A tryptophan on a β-strand, surrounded by other aromatic side chains and several glutamates, marks the site considered here on a bacterial DUF2958 domain-containing protein. Its partner is a helical minibinder of 94 residues. None of these binders was made or assayed, so every structure and outcome is a prediction.

Target sequence: MKLLSDEQAEKLPPLYATENIATKDKIVKIKFFTPDSNWTWYAVEYDKNEKIFFGFVNGHYPEWGYFSLEELEQIKGPLGLHIERDIHFKEQPFGQIKELQ

Starting binder, the first reference for comparison: GEEELRARIRELDARIDALLDEIRRRFPGRYESAFQIFSAERAAYAAQGDLAALVGYLESAEQFLALYIIMLAKKVRIYRERGGTGTVDDALNS

Folding the sequences together gives this model.
């Protein structure tokens, strides 16, 4: 059930660190997904104190915005499955993520 | 039983209607897409004829819509806190 290890949290830049980087060039470090639905979260920045990500949420409501670790941990899909971290996702620029093209 | 599932569906529908109404009032530029997506998904689940599956979907949909409102509110709040002077739509599209 651990979505975010301390090691992974350390690799994310703090909130606003990428604000001057073009959207397509922002490095997505972590992907979370719903195993029983079609929502995905692509994390670019993280505040360790507030435990808030900045990133792209893709599903029926595509949106760049802020989402908390606590929110992700509480989510259950239609079959009651929790969100998972994609352990095969390699960090890459947002504009190069093929499933979003 | 079946009557309990139908009562639960009515309850969840009412809660979801309130969340969609909140999106319409607070984030009008996001209302149409949220409403259309929910309506289409609900129709697909209802067509299956499995009341338990529909309840599971509605519980998930309520959760996601509530979280969507929280995310939109954070985005507008942060936009304002960082000096943004535009509309709600400007904040959400920033």
């Amino acid at each position: 059930m651990k979505l975010l290890s301390d090691e992974q949290a350390e690799k994310l830049p703090p909130l606003y660190a990428t604000e001057n980087i073009a959207t397509k060039d922002k490095i997505v470090k972590i992907k979370f997904f719903t195993p029983d639905s079609n929502w995905t979260w692509y994390a670019v920045e993280y505040d360790k104190n507030e435990k808030i990500f900045f990133g792209f949420v893709n599903g029926h409501y595509p949106e760049w915005g802020y989402f908390s670790l606590e929110e992700l941990e509480q989510i259950k899909g239609p079959l009651g499955l929790h969100i998972e971290r994609d352990i095969h996702f390699k960090e890459q620029p947002f504009g190069q993520i093929k499933e979003l093209q | 039983g079946e009557e309990e599932l139908r009562a639960r569906i009515r309850e969840l529908d009412a809660r979801i209607d309130a969340l969609l109404d909140e999106i319409r009032r607070r984030f009008p530029g996001r209302y149409e897409s949220a409403f259309q997506i929910f309506s289409a998904e609900r129709a697909a689940y209802a067509a299956q004829g499995d009341l338990a599956a529909l309840v599971g979907y509605l519980e998930s949909a309520e959760q996601f819509l509530a979280l969507y409102i929280i995310m939109l509110a954070k985005k507008v709040r942060i936009y304002r806190e960082r000096g943004g002077t535009g509309t709600v739509d400007d904040a959400l599209n920033s």

What happens with I37L/E41D, in the binder's second helix? Predicted affinity is about the same, and the reference stays. Leucine lies against target H60 and Y61 as isoleucine did, while the shorter aspartate gives up packing on H60 but keeps the hydrogen bond. Both replacements largely preserve the original chemistry.

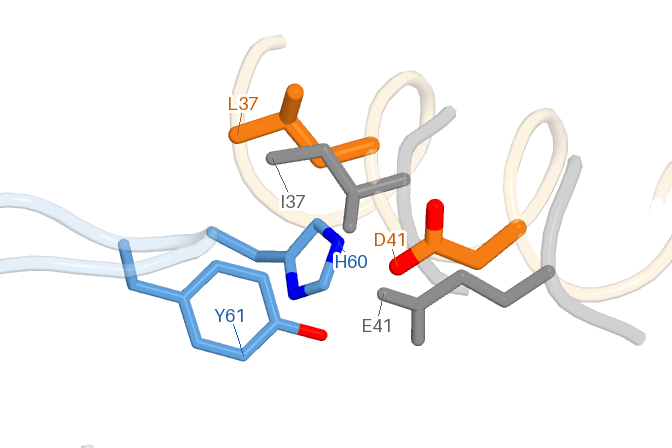
I37L/E41D beside target H60 and Y61, with old side chains gray, new ones orange and target residues blue. In every panel, a dashed line is a polar contact in that particular model; the text follows the consensus of the predictions, so the two can differ.

How does K75L/R82P, late in the third helix, fare? This mutant is far less likely to bind, by the model, which cannot place it reliably. Binder K75 and R82 formed salt bridges with target E63 and E19, respectively. Both charges are now gone, and proline may also disrupt the helix.

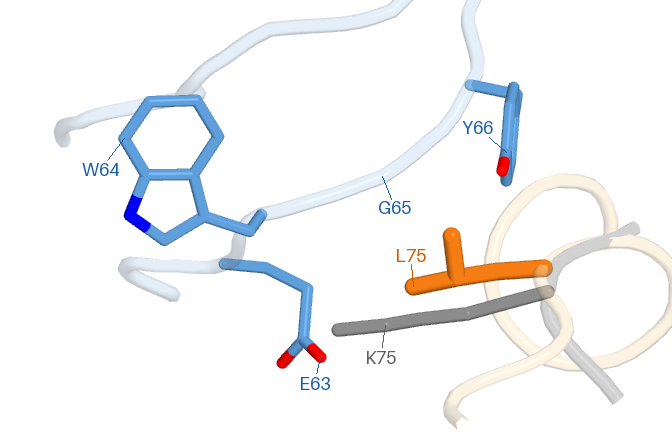
K75L laid onto the reference pose, near target E63, W64, G65 and Y66.

What about I37L/Y45R, in the second helix? It performs about as well in silico and is not kept. Binder L37 touches target Y61 but no longer H60, and position 45 has no stable contact with either side chain. Binder E41 also leaves H60, while binder Y57 and S60 reach it, perhaps compensating.

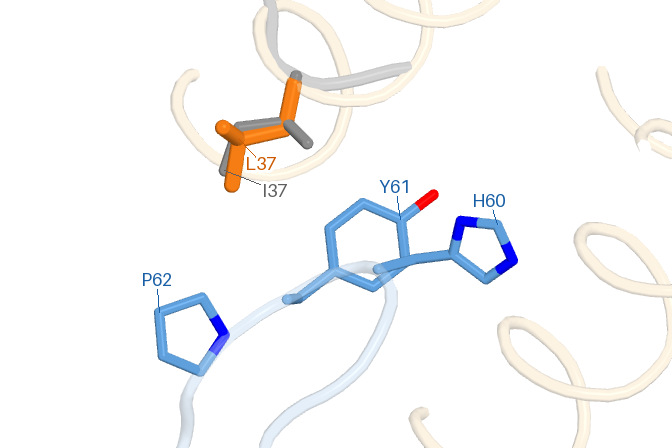
I37L near target H60, Y61 and P62, with the old binder laid onto the new pose.

What follows from Y68R/I70R, midway along the third helix? The modelled interface improves greatly, and this mutant becomes the reference. Binder R68 keeps the tyrosine's contact with target Y61 and adds a salt bridge to E63. Where I70 only grazed target E71, R70 rests against it and pairs with its charge. Matching these glutamates probably explains the gain, though neither replacement is tested alone.

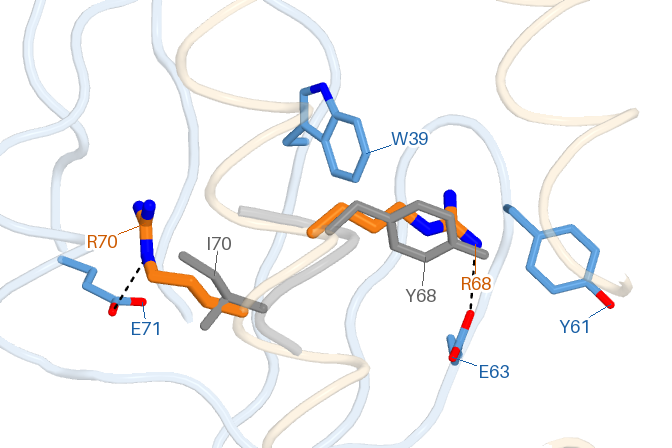
Y68R/I70R with target W39, Y61, E63 and E71.

How do two third-helix phenylalanines, Y57F/I78F, compare? Predicted affinity hardly moves, so the reference stands. Position 57 still only brushes target P78. Binder F78 keeps the isoleucine's contact with target Y66 and trades Y16 for L15 and I52, apparently an even exchange of hydrophobic surface.

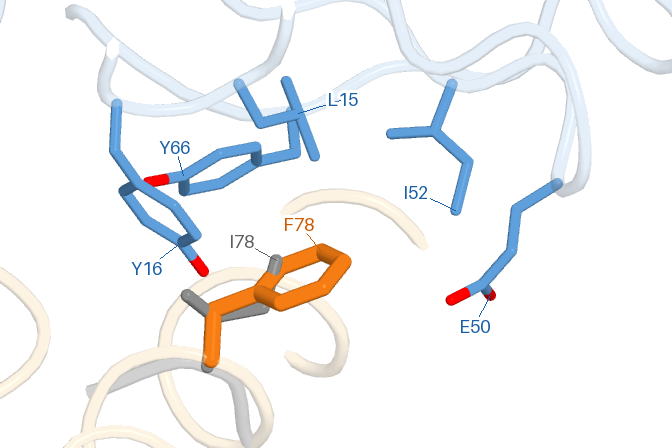
I78F among target L15, Y16, E50, I52 and Y66.

What does Y45W/R70Y do? The mutant underperforms in silico. Binder W45 settles onto target P78, and Y70 lies against target F67, S68 and E71. However, binder positions 70 and 74 both lose their salt bridges to E71, suggesting that aromatic packing does not make up for leaving this carboxylate without polar partners.

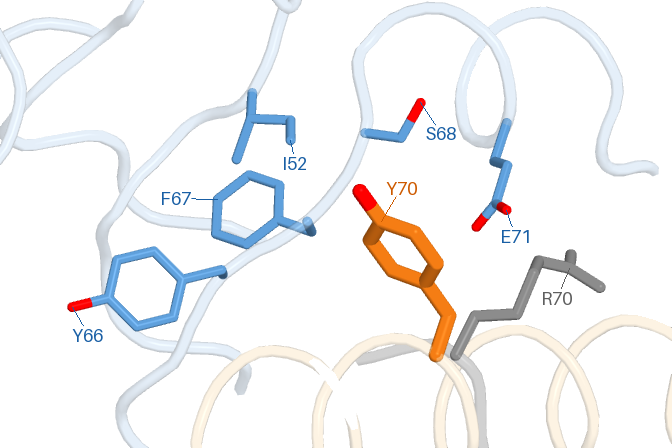
R70Y beside target F67, S68 and E71.

Where does Q63Y/K74F, in the third helix, leave the design? Predicted affinity is much lower. Binder Y63 still touches target I75 but lacks the glutamine's hydrogen bond to the K76 backbone, which binder S60 also loses. F74 keeps the lysine's packing on target I52 and Y66 without its salt bridge to E71. Any of these polar losses could contribute.

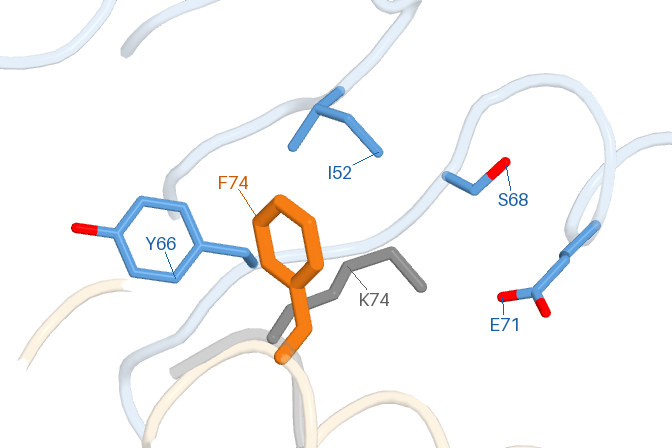
K74F with target I52, Y66, S68 and E71.

What is the effect of F64Y/L67R, a helical turn apart? The modelled interface deteriorates sharply. Binder F64 sat among target T34, W39, W41 and I75; tyrosine keeps only W39 of these and shifts toward H60 and Y61. Binder R67 retains the leucine's contact with target I75 but not E71. A hydroxyl and a charge may be poorly accommodated on this largely nonpolar patch.

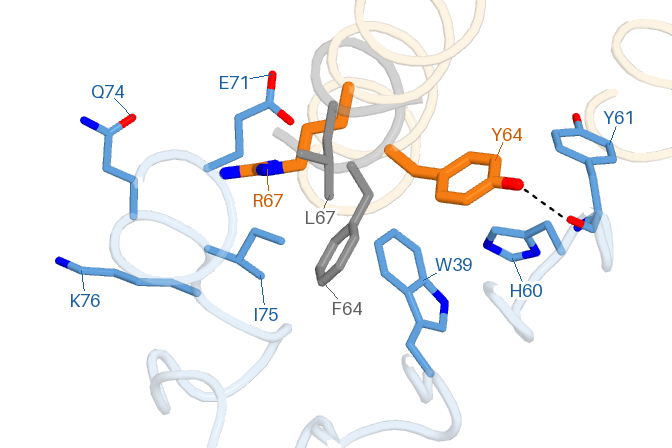
F64Y/L67R near target W39, H60, Y61, E71 and I75.

And F64H/R68F, on the same helical face? By the model, this mutant is about as likely to bind, and it is not carried forward. Binder H64 loses target T34 but stays against W39, W41 and I75. F68 replaces the salt bridge with packing on target W39 and E63, so a charge at position 68 appears dispensable in this combination.

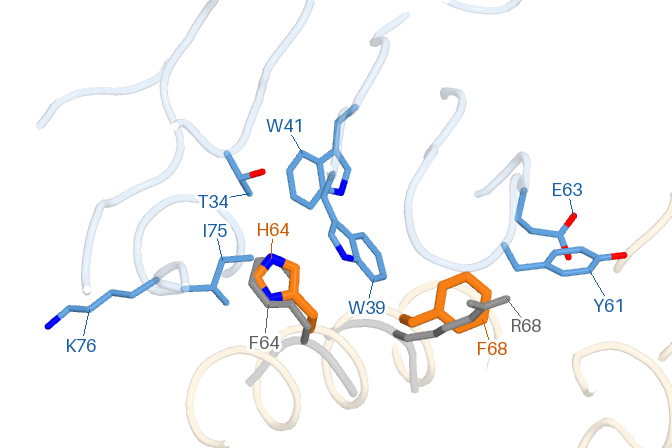
F64H/R68F among target T34, W39, W41, Y61, E63 and I75.

How does E41H/R68L, spanning two helices, perform? It underperforms badly in silico, with no dependable binding arrangement to inspect. In the reference, binder E41 hydrogen-bonds to target H60, and R68 pairs with target E63. Leucine offers neither arginine's charge nor phenylalanine's broad ring, a possible cause, although E41H may share responsibility.

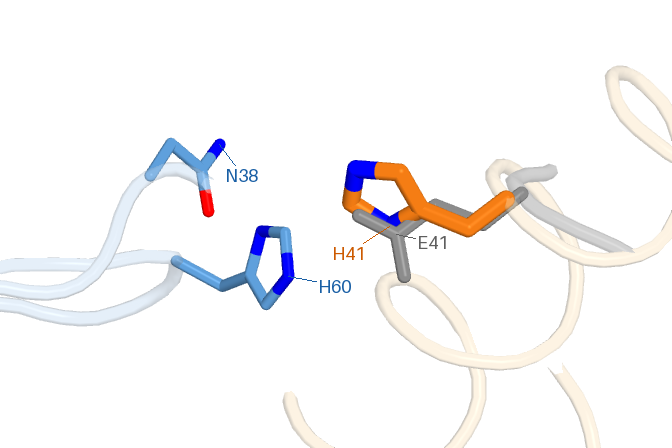
E41H laid onto the reference pose, beside target N38 and H60.

What comes of R30H/K75V, in a loop and the third helix? Predicted affinity is lower, and the binder sits differently. R30 touched target Y61 and formed a salt bridge with E63, whereas histidine makes no lasting contact. Binder V75 meets target I52 and Y66 but cannot reproduce the lysine's hydrogen bond to the W64 backbone. Losing these anchors may allow the shift.

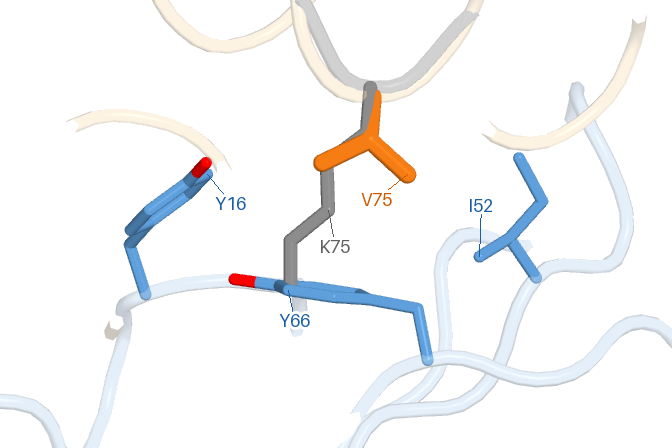
K75V near target Y16, I52 and Y66, with the old binder laid onto the new pose.

What of F64Y/R82E, both in the third helix? The model finds binding far less likely. Binder Y64 stays near the phenylalanine's partners but loses target W41. E82 scarcely reaches target Y16 and puts a negative charge where arginine paired with E19. Repulsion is plausible, but both mutants containing F64Y fare poorly, so the tyrosine is also suspect.

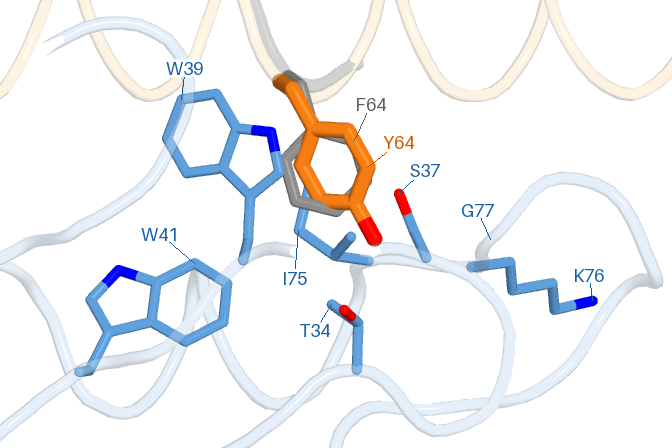
F64Y with target T34, W39, W41 and I75.

How does the design respond to the smaller side chains of Q63S/K75G? The modelled interface deteriorates. Serine still touches target I75, but glycine makes only faint contact with target Y66, and the hydrogen bonds to the target backbone at K76 and W64 disappear. Lost reach is a likely reason, and glycine may also loosen the helix.

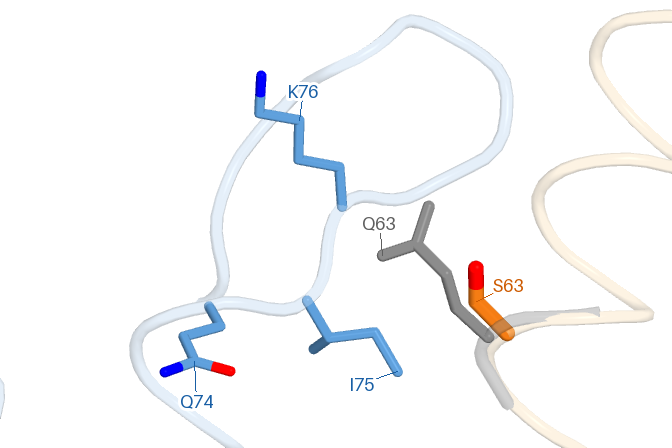
Q63S beside target Q74, I75 and K76.

What results from I37N/K74L? Predicted affinity is essentially unchanged, and the reference holds. Binder N37 touches target H60 as isoleucine did. L74 keeps the packing on target I52 and Y66 while losing the salt bridge to E71, which suggests that losing this bridge does not by itself explain Q63Y/K74F.

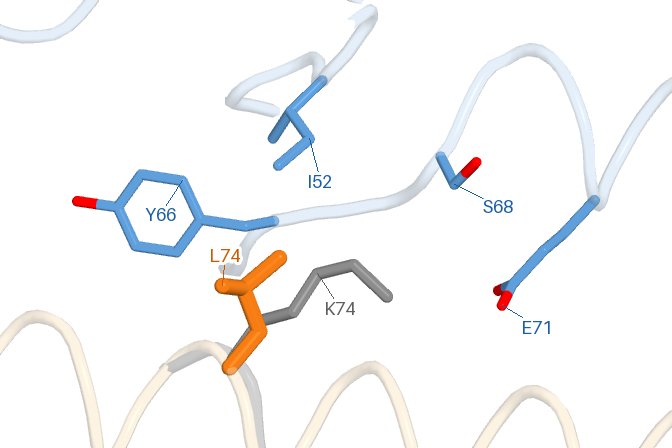
K74L near target I52, Y66, S68 and E71.

How does L72A/K74R, in the third helix, turn out? It outperforms the reference in silico and takes its place. Binder R74 preserves the lysine's packing and salt bridge, and its guanidinium group adds a hydrogen bond to the backbone of target Y66. A72 gives up only a marginal contact with target E63. The new bond is a plausible cause, though the smaller alanine may help too.

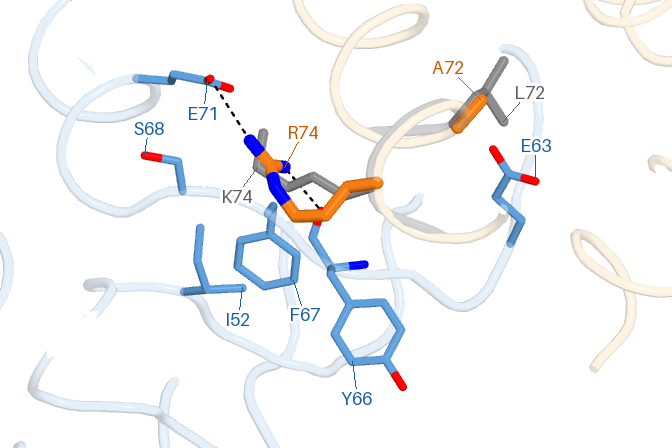
L72A/K74R with target I52, E63, Y66 and E71.

What happens with R70H/K75W, along the same helix? The modelled interface is about as good, and neither replacement is kept. Binder H70 exchanges the salt bridge to target E71 for a hydrogen bond. W75 loses the lysine's backbone hydrogen bond but spreads over target F54, W64, G65 and Y66, and that wider packing may compensate.

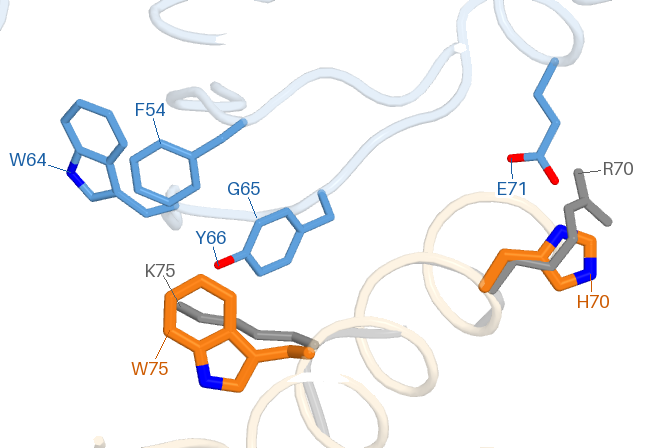
R70H/K75W among target F54, W64, G65, Y66 and E71.

The best design overall carries Y68R/I70R/L72A/K74R, and its predicted affinity is far higher than that of the starting binder.

Its sequence: GEEELRARIRELDARIDALLDEIRRRFPGRYESAFQIFSAERAAYAAQGDLAALVGYLESAEQFLALRIRMAARKVRIYRERGGTGTVDDALNS

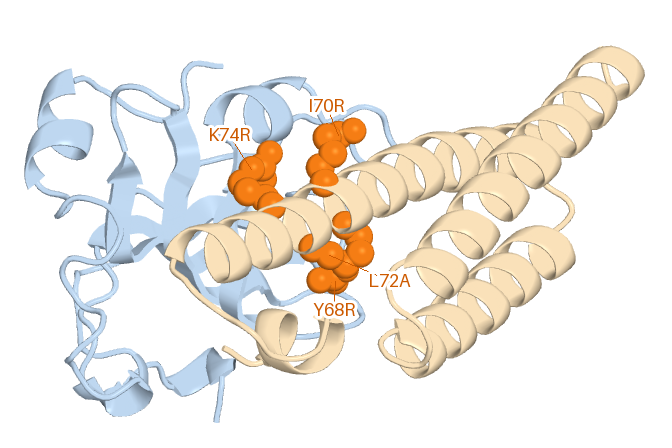
The final complex, with the target pale blue, the binder pale orange and side chains that differ from the start as orange spheres.

The predictions favor a binder whose third helix sets a hydrophobic center among polar anchors. At the center, binder F64 fits against target T34, W39, W41 and I75, with binder L67 and M71 packing nearby. Around it, arginines at binder positions 68, 70, 74 and 82 meet target E63, E71 and E19, while binder S60, Q63, R74 and K75 hydrogen-bond to the target backbone.

There is some latitude: binder position 37 accepts leucine or asparagine, position 74 accepts leucine, and F64H/R68F and R70H/K75W are tolerated as pairs. Because every mutant combines replacements, the warnings are tentative. In the binder, the predictions argue against tyrosine at 64, proline or an acid at 82, losing the hydrogen bond at 63 or the polar contact at 70, and side chains at 68 or 75 that offer neither a positive charge nor a broad aromatic surface.